# Designing a helical minibinder against YabP

The surface covered by the binder consists of two stretches of β-strand and their adjoining loops on YabP, a sporulation protein from a Bacillota bacterium. The binder is a 63-residue miniprotein that meets this surface with two helices. Everything said here about structures and binding comes from computational prediction, not measurement.

Target sequence: MAESKIPGTEHKLVLLNQEQMDLSGISRVESFNPEEILLETSLGLLTIKGEGLDMHNLNLERGVVEIAGLVTEIRYSERTAGKRSILEKIFR

Starting binder sequence: SLTEEALRAFERVLELFNRAEEIARREGGEGAEEALREIKEGRREFQRLFNEFLQLLRRLEAQ

One target strand runs from R28 to F32, the other from D54 to N59. Between them they offer hydrophobic side chains, charged groups and backbone available for hydrogen bonding. Every substitution below is in the binder, and each trial starts from the best design so far.

## Trial 1: E21→S + R58→T

Incorporating E21→S + R58→T is predicted to reduce affinity sharply. Binder E21, on helix 1, only grazes target H56, while binder R58, on helix 2, hydrogen-bonds to the backbone of target V29 and E30. The variant has no reliable binding pose. Threonine may be too short to reach that backbone, though the two effects cannot be separated.

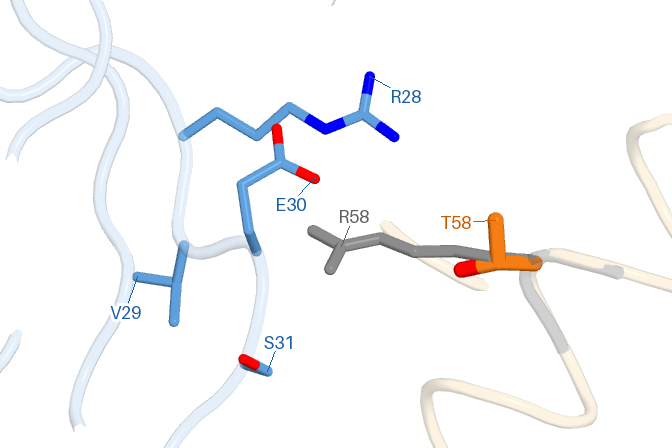
R58→T near target R28, V29, E30 and S31, overlaid on the earlier pose, with the old side chain gray, the new one orange and target residues blue. These views use one predicted model apiece and draw its polar contacts as dashes; a bond that most other predictions lack is treated as absent in the text.

## Trial 2: R58→Y

Given R58→Y, the model expects improved binding. The binder's arginine places a positive charge beside target R28. Tyrosine instead packs against target R28 and E30 and keeps the backbone hydrogen bond to V29, giving up the one to E30. Removing repulsion and adding a broad ring probably outweighs this loss and that of binder R43's contact with target H56. Y58 is carried forward.

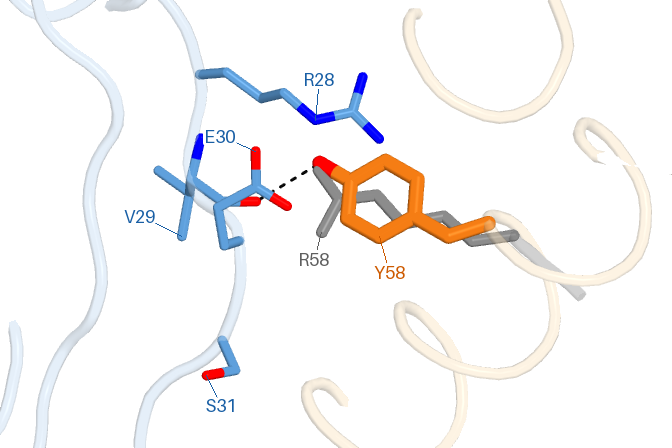
R58→Y beside target R28, V29, E30 and S31.

## Trial 3: N18→I + F50→Y

The N18→I + F50→Y variant is predicted to perform far worse than the best design so far. Binder N18 hydrogen-bonds to the backbone of target H56, which an isoleucine side chain cannot do. Binder F50 rests against target F32, where an added hydroxyl may be unwelcome. Either could explain why the model finds no convincing complex.

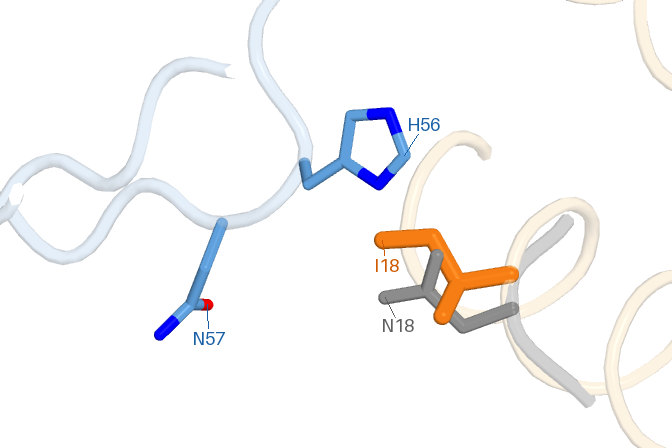
N18→I near target H56 and N57, overlaid on the earlier pose.

## Trial 4: E11→F + L54→I

E11→F + L54→I is predicted to weaken affinity greatly. On helix 1, binder E11 lies against target L58 and N59 and hydrogen-bonds to the L60 backbone. Binder L54 only brushes target V29, E30 and F32. The variant's placement is uncertain; phenylalanine cannot supply the hydrogen bond, and β-branched isoleucine may also disturb helix 2.

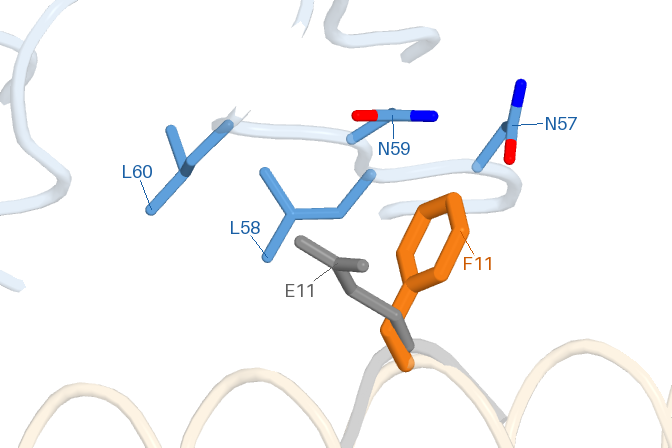
E11→F near target N57, L58, N59 and L60, overlaid on the earlier pose.

## Trial 5: F10→W + Q47→E

Incorporating F10→W + Q47→E is expected to lower affinity steeply. Binder F10 nestles against target F32 and L58. Binder Q47 contacts target F32 and M55 and hydrogen-bonds to the M55 backbone. No dependable pose emerges. Tryptophan may be too bulky, and glutamate would bring negative charge near target D54.

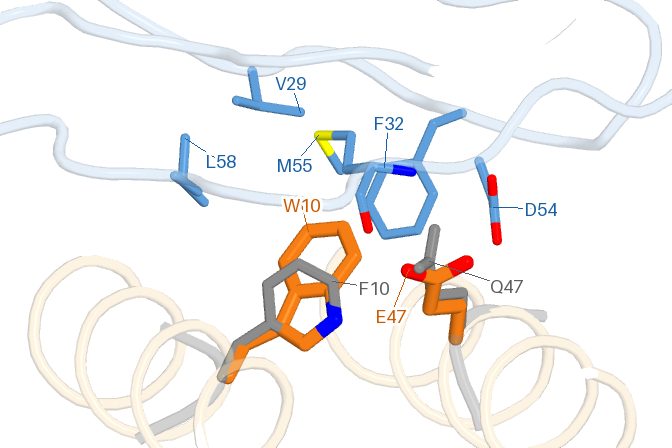
F10→W + Q47→E near target V29, F32, D54, M55 and L58, overlaid on the earlier pose.

## Trial 6: E41→R + R59→A

Given E41→R + R59→A, the model expects stronger binding. Neither helix 2 position touches the target consistently, before or after, so contacts do not explain the gain. An effect on helix stability or charge distribution is possible. Both substitutions are carried forward.

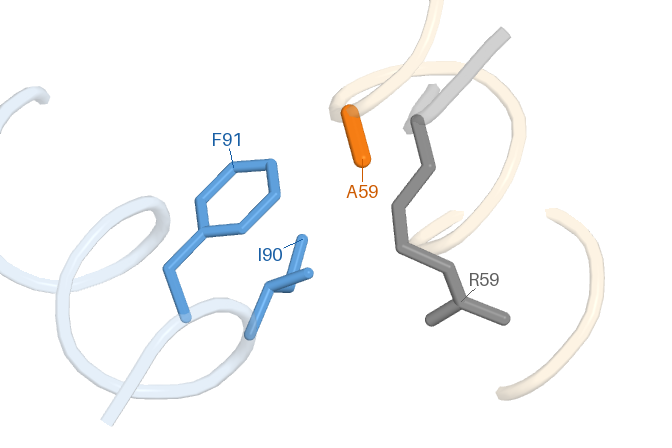
R59→A with target I90 and F91.

## Trial 7: L14→V

The L14→V variant is predicted to fare much worse than the best design so far. Leucine at this helix 1 position packs against target M55, whereas valine touches H56 instead. Binder Q47 also exchanges a hydrogen bond to target D54 for simple packing. Valine is still hydrophobic, so the likely problem is its shorter reach or β-branched shape.

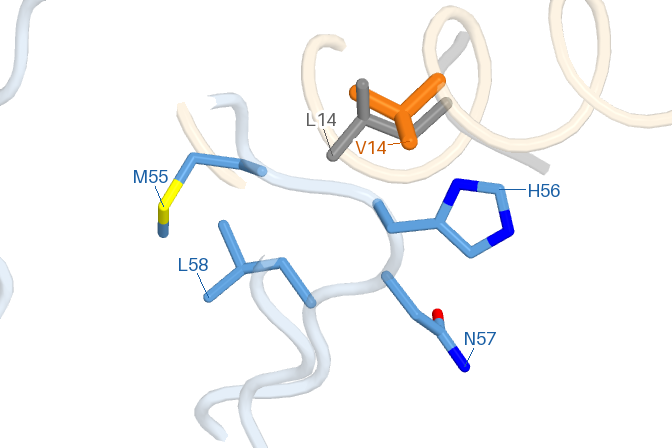
L14→V beside target M55, H56, N57 and L58.

## Trial 8: E11→R + R44→K

E11→R + R44→K is predicted to cut affinity severely. Arginine at binder position 11 still lies against target L58 and N59 but loses the L60 backbone hydrogen bond, plausibly because it cannot act as an acceptor. Binder position 44 remains marginal, skimming target G52 and now D54. Binder Q47's hydrogen bond to target D54 also disappears.

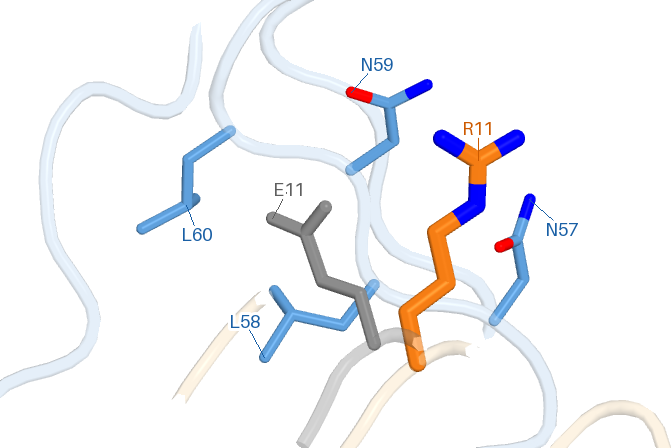
E11→R beside target N57, L58, N59 and L60.

## Trial 9: E4→R + Q47→N

Incorporating E4→R + Q47→N is predicted to boost affinity. Binder position 4 has no lasting target contact in either form. Like Q47, the shorter N47 contacts target F32 and M55 and hydrogen-bonds to the M55 backbone, but it packs against D54 instead of hydrogen-bonding to it.

The neighbors adjust too. Binder L14 gains contact with target H56, and binder R44 settles against target G52 and hydrogen-bonds to its backbone, while binder R43 loses its salt bridge and packing with target D54. A shorter amide may let the helices sit more snugly, but neither substitution is tested alone. Both are carried forward.

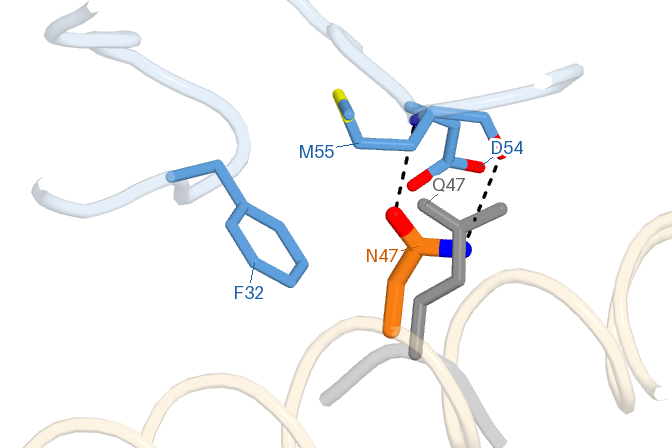
Q47→N beside target F32, D54 and M55.

## Trial 10: Q55→K + Y58→R

Given Q55→K + Y58→R, the model expects greatly diminished binding. Binder Q55 hydrogen-bonds to the backbone of target E30, whereas lysine finds no stable partner. Binder R58 bonds to the target's V29 and E30 backbone but again brings like charge near R28. Binder R44 loses its G52 hydrogen bond and D54 salt bridge with the target, and new contacts from binder R43 to target D54 and H56 apparently do not compensate.

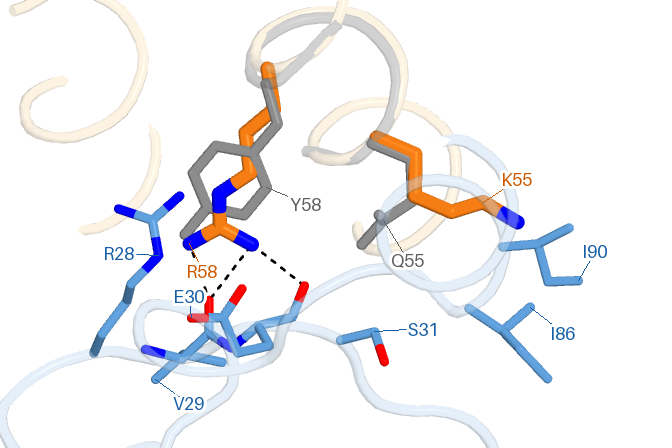
Q55→K + Y58→R with target R28, V29, E30, S31, I86 and I90.

## Trial 11: E11→R + Q55→A

The E11→R + Q55→A variant is predicted to fall far below the best design so far. It removes the side chains that hydrogen-bond to the backbone of target L60 and E30, and the model cannot place it with certainty. Losing an anchor on each helix is a plausible cause.

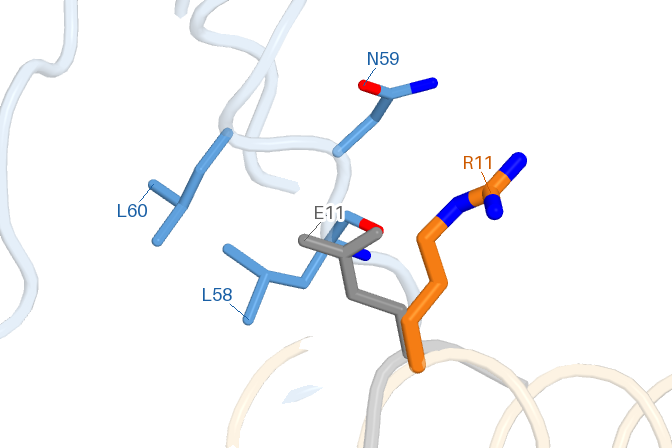
E11→R near target L58, N59 and L60, overlaid on the earlier pose.

## Trial 12: Y58→R

Y58→R alone is predicted to reduce affinity. Arginine packs against target R28 and hydrogen-bonds to the backbone of both V29 and E30, but it lacks tyrosine's packing on E30 and restores the like-charge pairing. An extra hydrogen bond apparently does not repay those costs. The drop is milder than in trial 10, suggesting that Q55→K adds harm there.

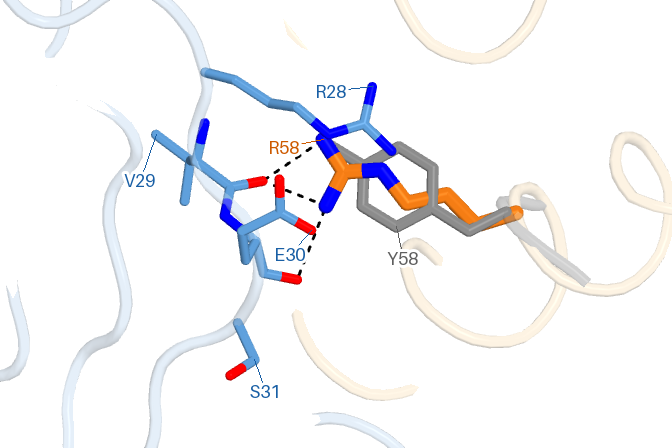
Y58→R beside target R28, V29, E30 and S31.

## Trial 13: E11→L + N47→S

Incorporating E11→L + N47→S is expected to reduce affinity drastically, leaving the binding pose unresolved. Leucine cannot replace binder E11's hydrogen bond to target L60. Serine may be too small to reproduce binder N47's contacts with target F32, D54 and M55.

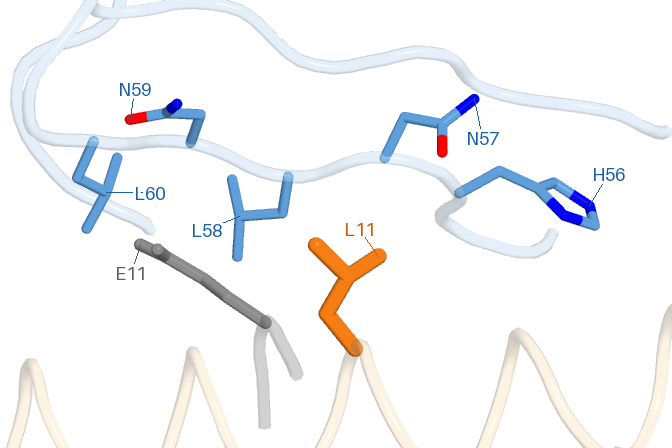
E11→L near target H56, N57, L58, N59 and L60.

## Trial 14: Y58→R + A59→R

Given Y58→R + A59→R, the model expects weaker binding. Binder R58 makes the same contacts as in trial 12, including the close approach to target R28, and binder F50 loses contact with target F32. Binder position 59 still has no regular partner. Since Y58→R alone gives a comparable decline, it probably accounts for most of this one.

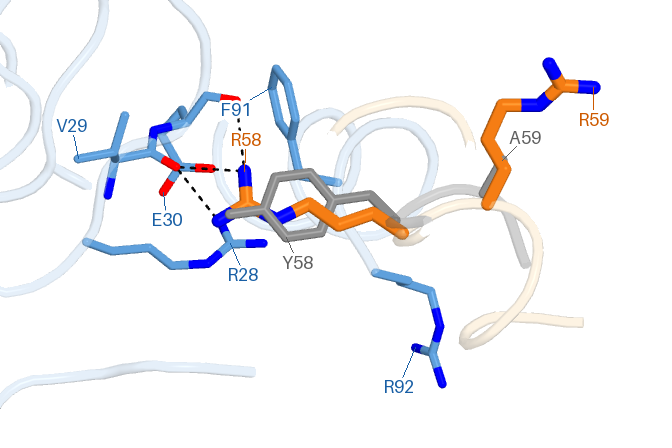
Y58→R + A59→R with target R28, V29, E30, F91 and R92, the old binder overlaid on the new pose.

## Trial 15: E11→K + R43→K

The E11→K + R43→K variant is predicted to perform much worse than the best design so far, with no trustworthy pose. Lysine at binder position 11 cannot accept a hydrogen bond from the backbone of target L60. At binder position 43, it lacks arginine's flat guanidinium group and may pack less well against target H56.

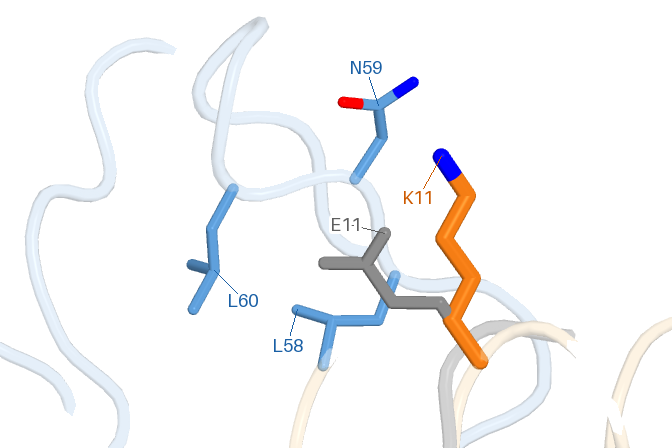
E11→K near target L58, N59 and L60, overlaid on the earlier pose.

## Trial 16: L14→N + Q55→K

L14→N + Q55→K is predicted to erode affinity heavily. Binder L14 now spans target M55, H56 and N57, and binder Q55 holds the backbone of target E30. The model settles on no clear complex. Asparagine probably replaces leucine's hydrophobic surface poorly, and lysine at position 55 already lacks a partner in trial 10.

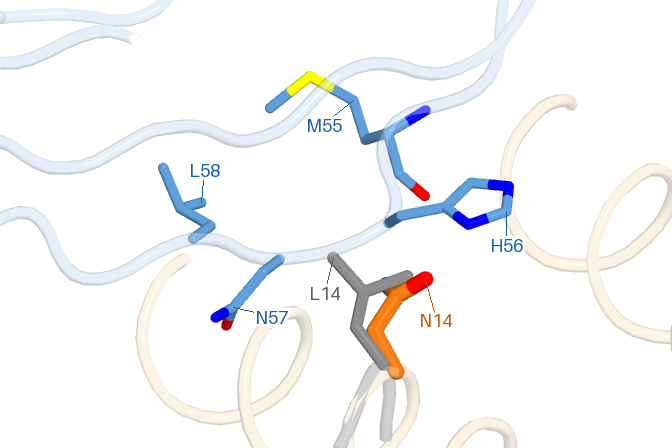
L14→N near target M55, H56, N57 and L58, overlaid on the earlier pose.

## Trial 17: L14→T

Incorporating L14→T is predicted to lower affinity sharply. Of leucine's target partners M55, H56 and N57, threonine keeps only H56. Binder E11 loses its hydrogen bond to target L60, and binder N47 its packing against target D54 and M55, although binder R43 gains contact with D54. As with valine, a short, β-branched side chain seems unable to reach target M55.

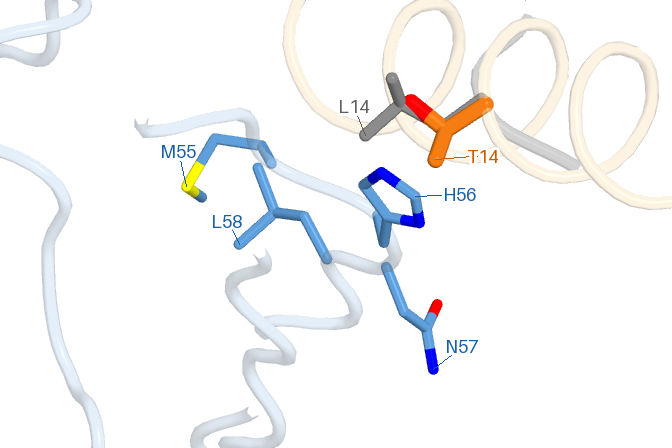
L14→T beside target M55, H56, N57 and L58.

## The resulting design

The best design overall comes from trial 9 and carries E4→R + E41→R + Q47→N + R58→Y + R59→A. It is predicted to bind far better than the starting design, and its interface is modelled with confidence.

Final binder sequence: SLTREALRAFERVLELFNRAEEIARREGGEGAEEALREIKRGRREFNRLFNEFLQLLYALEAQ

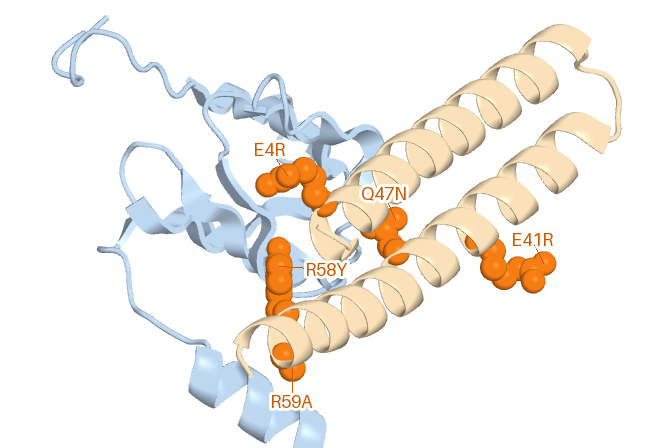
The whole final complex, with the target pale blue, the binder pale orange and side chains that differ from the start as orange spheres.

## What this target wants from a binder

The predictions favor a hydrophobic center, with binder F10, L14 and F50 together covering target F32, M55 and L58. Single substitutions give the clearest lessons. Position 14 prefers leucine to short, β-branched valine or threonine, and position 58 prefers neutral, aromatic tyrosine to a positive charge beside target R28.

Around that center, the predictions favor polar side chains that hydrogen-bond to the target's backbone: binder E11 to target L60, N18 to H56, N47 to M55, N51 to F32 and Q55 to E30. Binder R44 adds a backbone bond to target G52 and a salt bridge to D54, while binder R43 rests against target H56.

Avoid giving up these bonds for hydrophobic or positively charged replacements, especially at binder positions 11 and 55. Every variant altering either is predicted to bind far worse, although each also carries a second substitution.